User: My target is a UPF0033 domain-containing protein from Bacillota: MKIDTFGTSCPQPVLMTKKALETNPGSVEVIVDNNTSKTNVKKFLTSKGYSVEIETHDDISTIKGLK

My starting design is an 87-residue minibinder: SLEDAAAEELTFYVLDAVDNKENFDDKKVGRRIARILNRMSLKNAVSAARATFEFLRERGLFSQEFINAVKEAISSDKARPIKKFLQ

Backbone model:
Amino acid sequence: MKIDTFGTSCPQPVLMTKKALETNPGSVEVIVDNNTSKTNVKKFLTSKGYSVEIETHDDISTIKGLK
Amino acid sequence: SLEDAAAEELTFYVLDAVDNKENFDDKKVGRRIARILNRMSLKNAVSAARATFEFLRERGLFSQEFINAVKEAISSDKARPIKKFLQ
């Protein structure tokens, strides 16, 4: 499951992620373009039981959540 | 930052309210969301309002009572810019 939140601002990245989690996926990948979204998406995925890994290149972060 | 704190508060308040939708108090939630938006810059509050209201509408949590509560609590500088999202 891949969710691209580039160009969006609070609260949209986390709300988009919540919508994607409604299918209860084993893995998700969320693209964010700012630190606030990165922090909030990480916090949200952790609260839902995902292990989170983040890779950042040129201020764009890919947040990978695995159950 | 104060803007980051408001953004985080809005995000997780909305998520919690939706996760407990059987206890969704339209007046209380509308008032709280408006108060959080009031602490944001105009540009960010408008963007946040659009995303938040659409999210609640999709879940059947966008009643007239909710709308009225938002209108009553929202600051004057933000009232007109978000009016089109309160329909």
């Amino acid at each position: 499951m891949k969710i691209d939140t580039f160009g969006t601002s609070c609260p949209q990245p986390v709300l988009m992620t919540k919508k994607a989690l409604e299918t209860n996926p084993g893995s998700v990948e969320v693209i964010v373009d700012n630190n606030t979204s990165k922090t909030n998406v990480k916090k949200f995925l952790t609260s839902k039981g995902y292990s989170v890994e983040i890779e950042t290149h040129d201020d764009i972060s890919t947040i990978k959540g695995l159950k | 930052s104060l803007e980051d704190a408001a953004a985080e508060e809005l995000t997780f308040y909305v998520l919690d309210a939706v996760d407990n939708k059987e206890n969704f108090d339209d007046k209380k939630v509308g008032r709280r969301i408006a108060r959080i938006l009031n602490r944001m810059s105009l540009k960010n509050a408008v963007s946040a309002a659009r995303a938040t209201f659409e999210f609640l509408r999709e879940r059947g949590l966008f009643s007239q009572e909710f709308i009225n509560a938002v209108k009553e609590a929202i600051s004057s500088d933000k009232a007109r810019p978000i009016k089109k999202f309160l329909q």

Where do they meet?

Advisor: Binder helix 1 lies against target C10, P11, V14, K18, N40, K43 and F44, while helix 3 reaches target S9, Q12, L15, K19 and E22. Every structure and outcome here is predicted, not measured.

Residues are the binder's unless marked as the target's. Each design is built on the reference, the best so far, and its substitutions carry forward only if it improves.

User: Does L15F/A51N/R59A make a better or worse binder?

Advisor: A far worse one, by prediction. L15 originally nestles against target V14, K18 and F44. Phenylalanine may fit poorly there, but the variant has no reliable placement, so the cause is uncertain.

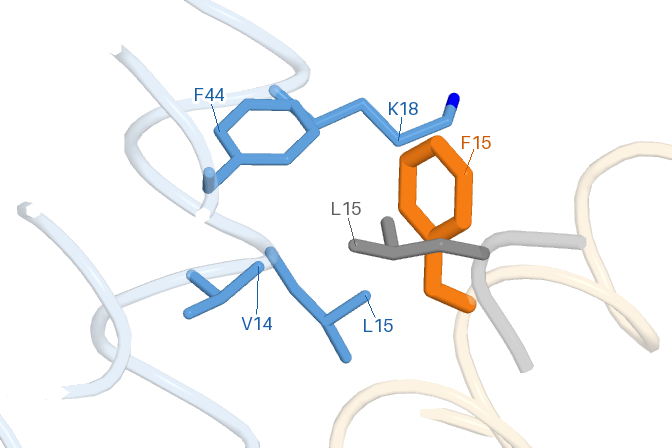
L15F, old side chain gray and new orange, with target V14, L15, K18 and F44 in blue. Each close-up shows one of several predicted models, with close polar atoms joined by dashes; the text counts only contacts that most of the models share.

User: I'm considering ordering A7V/S47T/R59Q. How does it compare?

Advisor: Predicted binding is about the same. V7 still meets target C10, T47 trades a hydrogen bond for packing at target S9, and Q59 loses the salt bridge to target E22. Those polar links look dispensable.

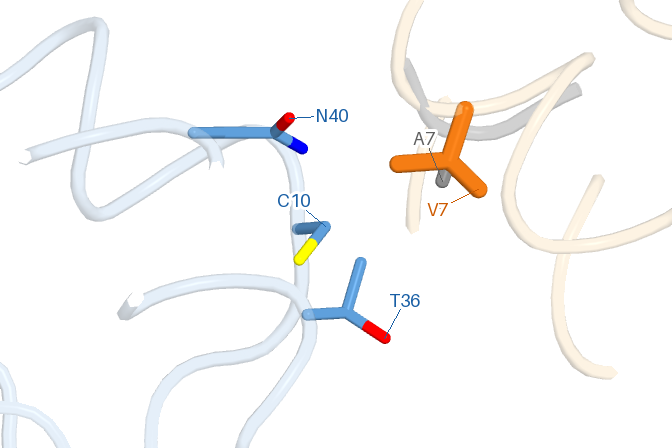
A7V beside target C10, T36 and N40.

User: Report the expected outcome of S47P.

Advisor: Likely comparable to the reference. Proline lacks serine's hydroxyl and only grazes target S9, suggesting that hydrogen bond contributes little.

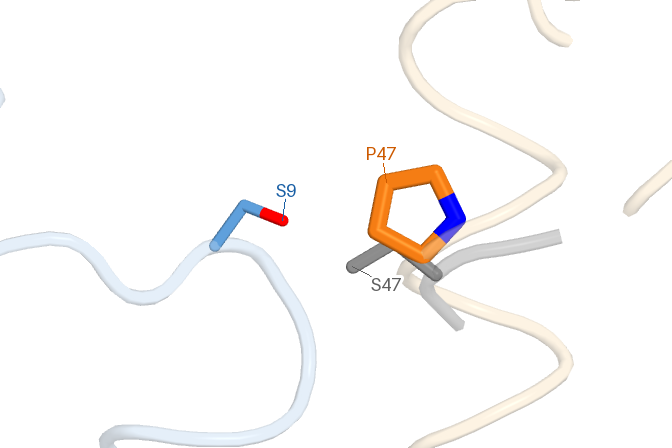
S47P beside target S9.

User: Is the binder better or worse with E8D/L15A/R50V/A51S?

Advisor: Predicted to be worse. The shorter D8 hydrogen-bonds to target N40 but loses the salt bridge to target K43. A15 keeps target K18 while releasing target V14 and F44, and S51 replaces R50 in bonding to target Q12. Shortening residues 8 and 15 plausibly hurts, though neither change is isolated.

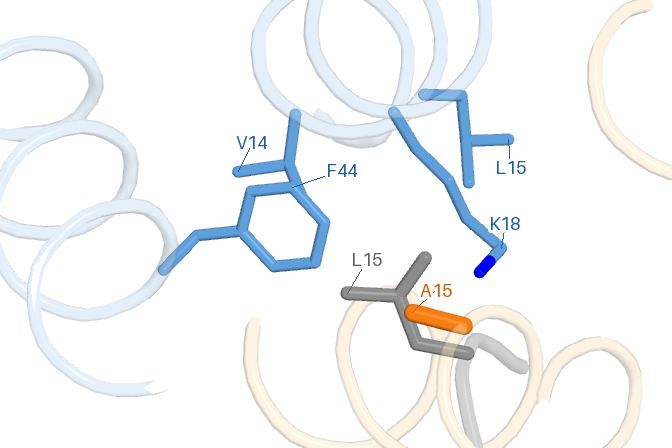
L15A with target V14, L15, K18 and F44.

User: If I order T11V/L42K/R59N/K84R, should I expect better or worse binding?

Advisor: Neither; it is modelled as about the same. Valine, shaped like threonine, keeps the contacts with target P11 and V14, so the hydroxyl seems unnecessary. N59 lets go of target E22, and positions 42 and 84 stay off the interface.

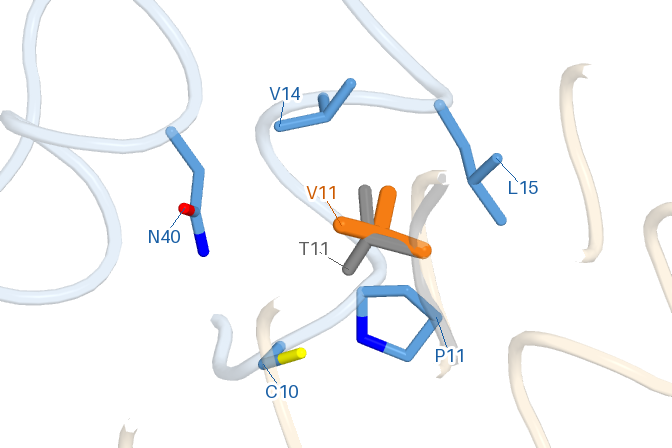
T11V near target P11 and V14.

User: What is the expected outcome of F12W?

Advisor: Likely impaired. F12 rests against target N40, K43 and F44. With tryptophan, both it and E8 lose their packing against target N40, suggesting the larger ring fits less well.

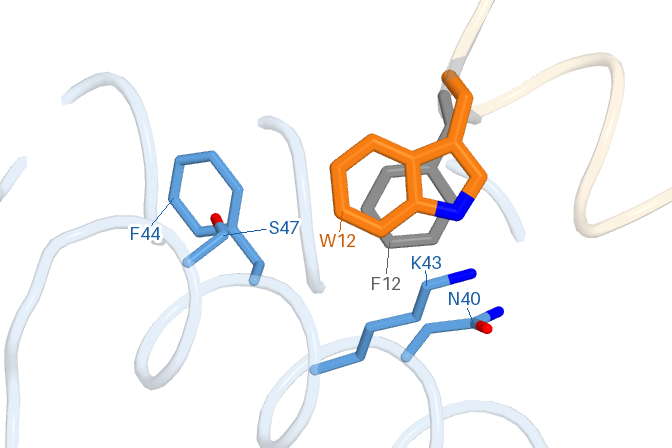
F12W among target N40, K43 and F44.

User: Assess whether E8D/T52I/F55L makes a better or worse binder.

Advisor: A worse one, as computed. D8 keeps the salt bridge to target K43 but leaves target N40. L55 retains target L15 while losing target K18 and K19, and A51 slips from target Q12. I52's added packing against target P11 apparently cannot compensate.

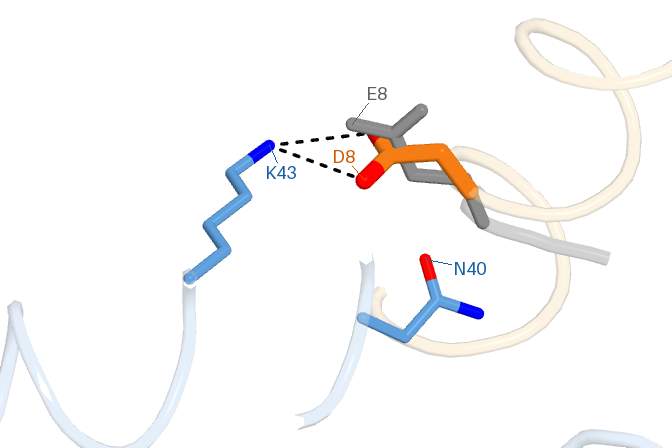
E8D facing target N40 and K43.

User: I might order A7S/R50K/Q64E. Does it bind better or worse?

Advisor: Neither, according to the prediction. S7 still touches target C10, and position 64 stays out of contact. K50 drops arginine's hydrogen bond to target Q12 without evident cost.

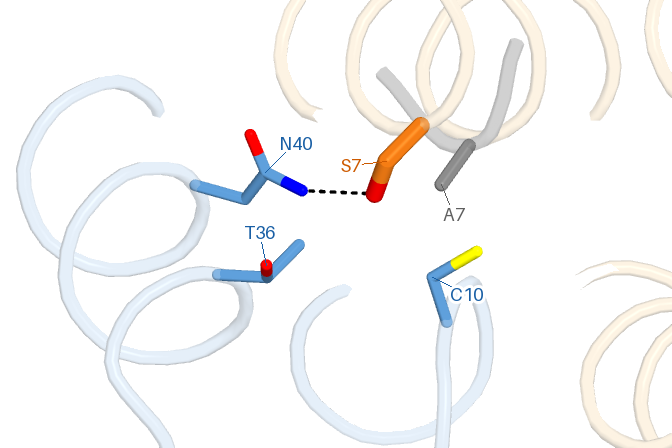
A7S with target C10, T36 and N40.

User: Give the expected outcome of D4A.

Advisor: Likely improved, making this the new reference. Alanine gives up a hydrogen bond to target T36, while A51 gains contact with target P11. Alanine favors helices and avoids the cost of stripping water from a charge, either of which could explain the gain.

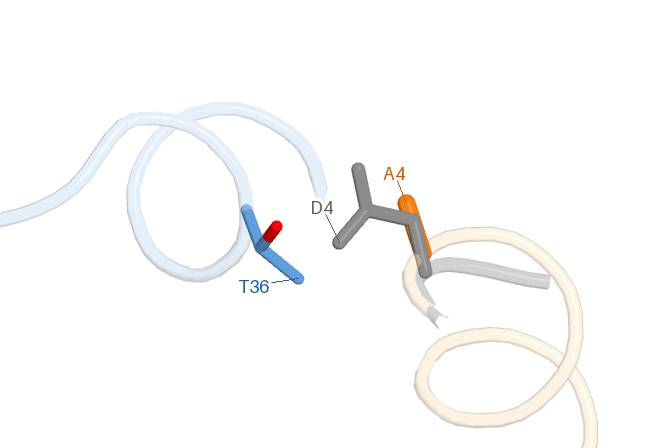
D4A beside target T36.

User: Does E8S/S41M/S47P turn that into a better or worse binder?

Advisor: A worse one, in the prediction. S8 hydrogen-bonds to target N40 but cannot form the salt bridge to target K43. M41 makes no lasting contact and S47P was neutral alone, so suspicion falls on E8S.

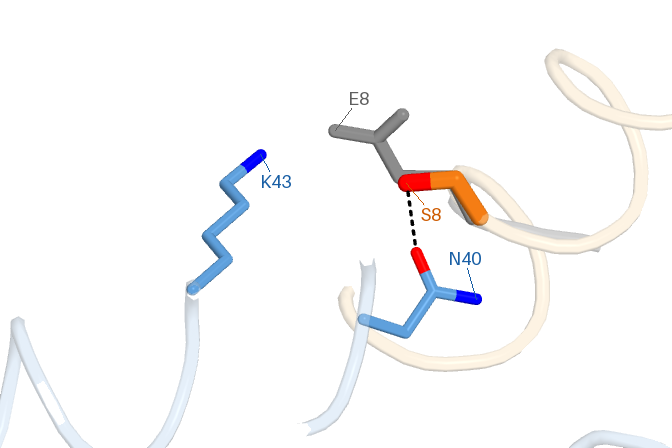
E8S facing target N40 and K43.

User: I'm weighing an order of V14I/D19K/R59L. Better or worse?

Advisor: Better; predicted binding improves, and this becomes the reference. V14 only brushes target L15, whereas the longer I14 presses against target P11 and L15. Salt bridges to target K18, K19 and E22 disappear. Added hydrophobic packing may outweigh them, but the substitutions cannot be credited separately.

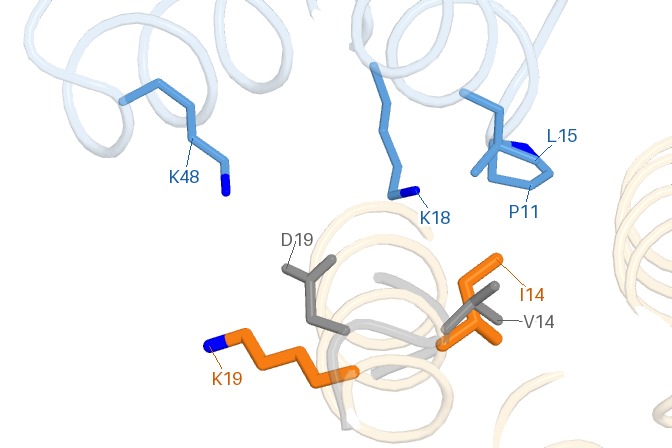
V14I/D19K with target P11, L15, K18 and K48.

User: Report the expected outcome of L2R/S47P/A48S/F85Y.

Advisor: Likely improved, so all four enter the reference. Where A48 scarcely reaches target C10, S48 sits against it and hydrogen-bonds to its backbone. P47 now leans on target S9 in place of a hydrogen bond, while positions 2 and 85 remain off the interface. The new hydroxyl is a plausible, unproven contributor.

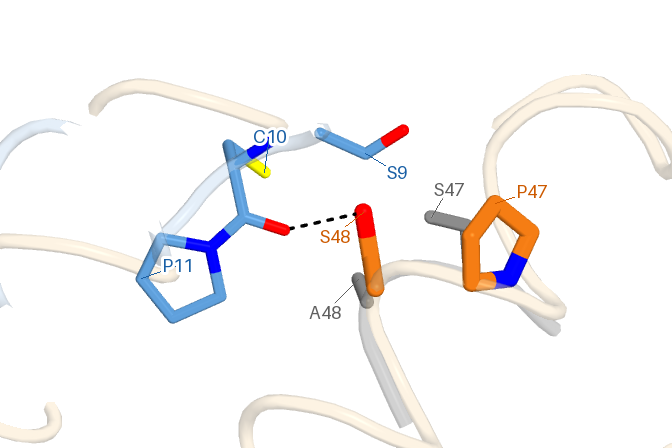
A48S/S47P along target S9, C10 and P11.

User: Is E8D/L15K/M40Q a better or worse binder?

Advisor: Predicted to be far worse, with no dependable bound arrangement. Lysine would put a positive charge where leucine meets target K18 and F44, and aspartate shortens the reach toward target K43. Either could contribute.

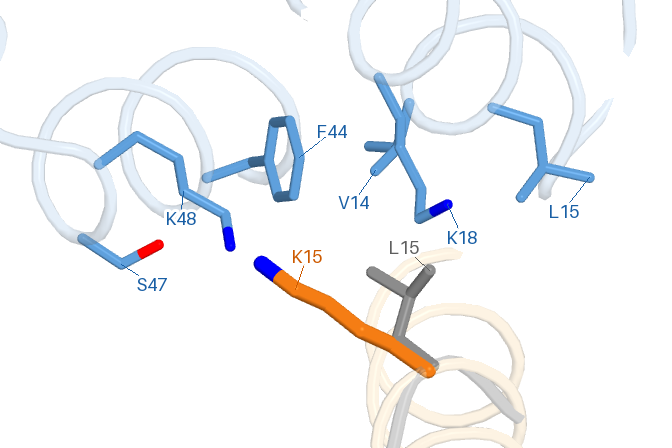
L15K laid onto the earlier design's pose, near target V14, K18 and F44.

User: Before I order T11M/L15V/S48V, how does its binding compare?

Advisor: Predicted binding drops sharply, and no convincing complex emerges. Methionine adds bulk where T11 meets target P11 and V14, V15 has less reach than leucine, and V48 lacks the hydroxyl that bonds to target C10. Their effects cannot be separated.

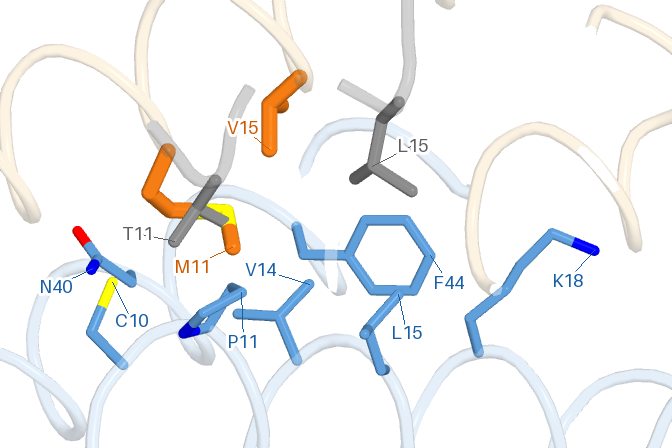
T11M/L15V with target P11, V14, K18 and F44.

User: What outcome is expected for E8F?

Advisor: Likely severely impaired. Phenylalanine still touches target N40 but forfeits the salt bridge to target K43. F12 also loses target K43 and I14 loses target P11, suggesting that glutamate helps seat helix 1.

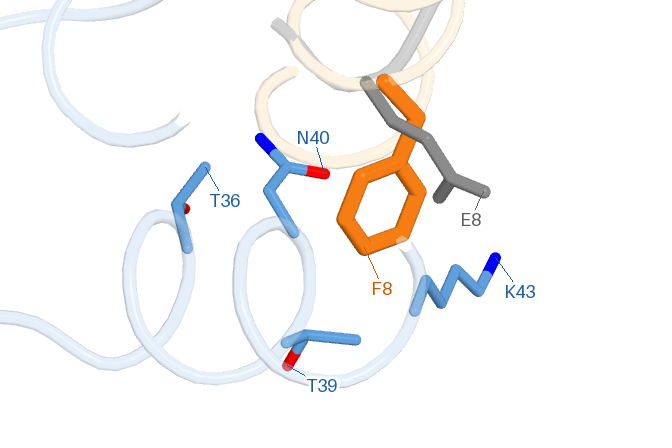
E8F near target T36, N40 and K43.

User: Does A51R make the binder better or worse?

Advisor: Worse, as modelled. Both side chains contact target Q12, so the contacts don't explain the drop. Arginine's bulk or charge may be unwelcome.

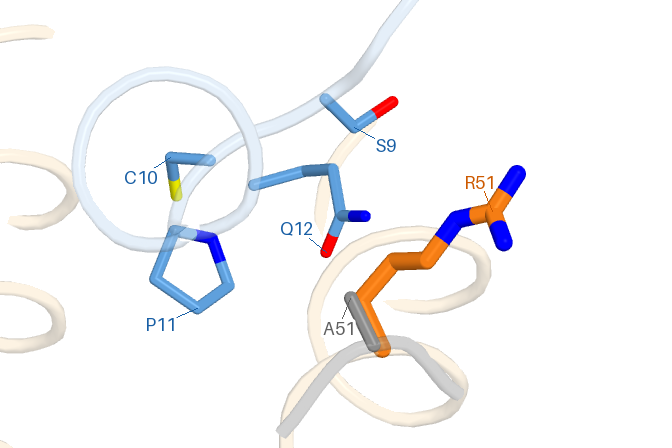
A51R beside target P11 and Q12.

User: I'm deciding whether to order A7I/E9D/S48A/D77E. Better or worse?

Advisor: Much worse; expected binding falls steeply. I7 keeps target C10 and adds target T36, A48 loses the backbone bond to target C10, and I14 leaves target P11. Positions 9 and 77 remain out of contact. The missing bond or crowding at position 7 may be responsible.

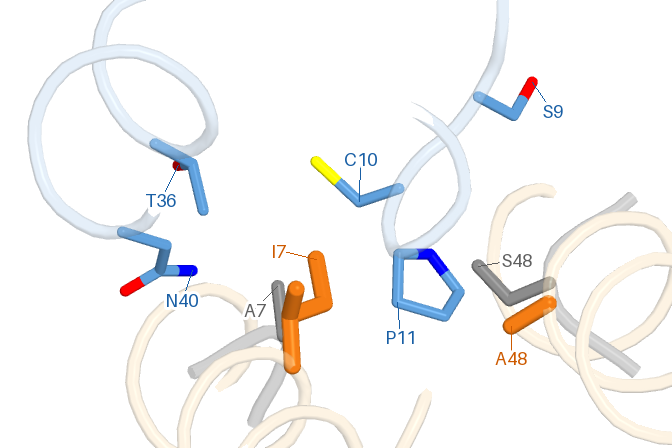
A7I/S48A with target C10, P11 and T36.

User: State the expected outcome of I14L/L15H/S48N.

Advisor: Likely greatly impaired, with no trustworthy pose to inspect. The original residues meet target P11, K18, F44 and C10. Polar histidine may replace leucine poorly, though the other substitutions could also hurt.

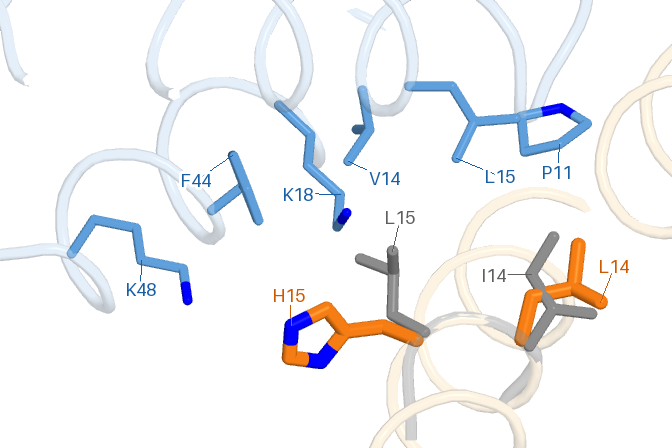
L15H/I14L laid onto the earlier design's pose, near target P11, K18 and F44.

User: Would E8L give a better or worse binder?

Advisor: A far worse one, by prediction. Leucine contacts target N40 and K43 but cannot pair with the lysine's charge, and F12 loses target N40. Packing alone seems insufficient here.

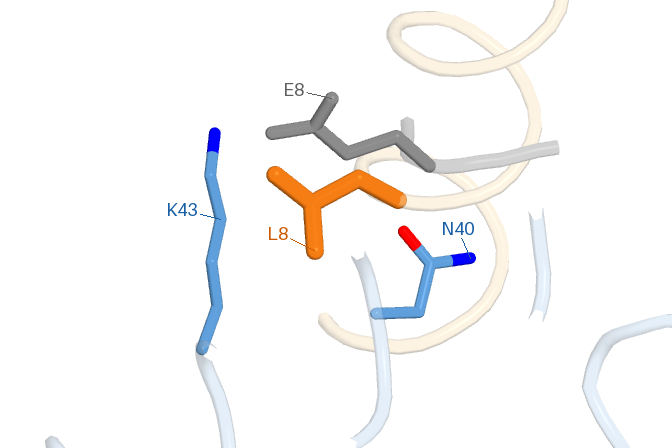
E8L facing target N40 and K43.

User: Which design is best overall?

Advisor: The one carrying L2R/D4A/V14I/D19K/S47P/A48S/R59L/F85Y, which has a confidently modelled interface and is predicted to bind far better than the start: SREAAAAEELTFYILDAVKNKENFDDKKVGRRIARILNRMSLKNAVPSARATFEFLRELGLFSQEFINAVKEAISSDKARPIKKYLQ

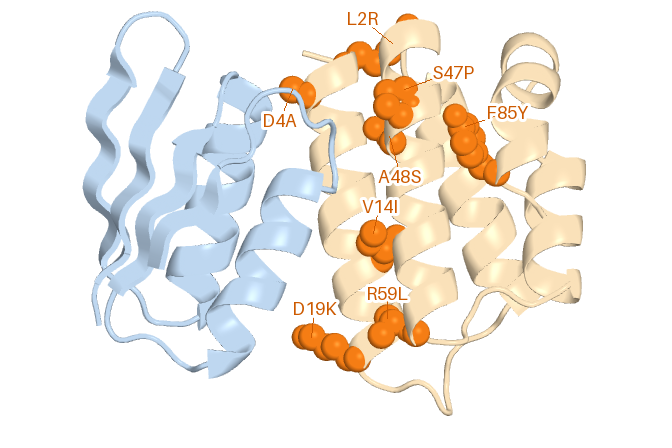
The final complex, target pale blue and binder pale orange, with side chains that differ from the start as orange spheres.

User: What does this target want from a binder?

Advisor: On helix 1, the predictions favor glutamate at 8, reaching target N40 and pairing with target K43, and phenylalanine at 12 against target N40, K43 and F44. They favor leucine at 15 against target K18 and F44: every design replacing it fares worse, although each includes other substitutions. Alanine suits position 4, a small residue 7, threonine or valine 11, and apparently isoleucine 14, beside target P11.

On helix 3, the favored design has serine at 48 bonding to the backbone of target C10, alanine at 51 against target Q12, and phenylalanine at 55 against target L15. The polar links from positions 19, 47, 50 and 59 appear expendable.

The predictions argue against shortening or neutralizing E8, replacing L15, and placing tryptophan at 12 or arginine at 51, and more tentatively against removing the S48 hydroxyl.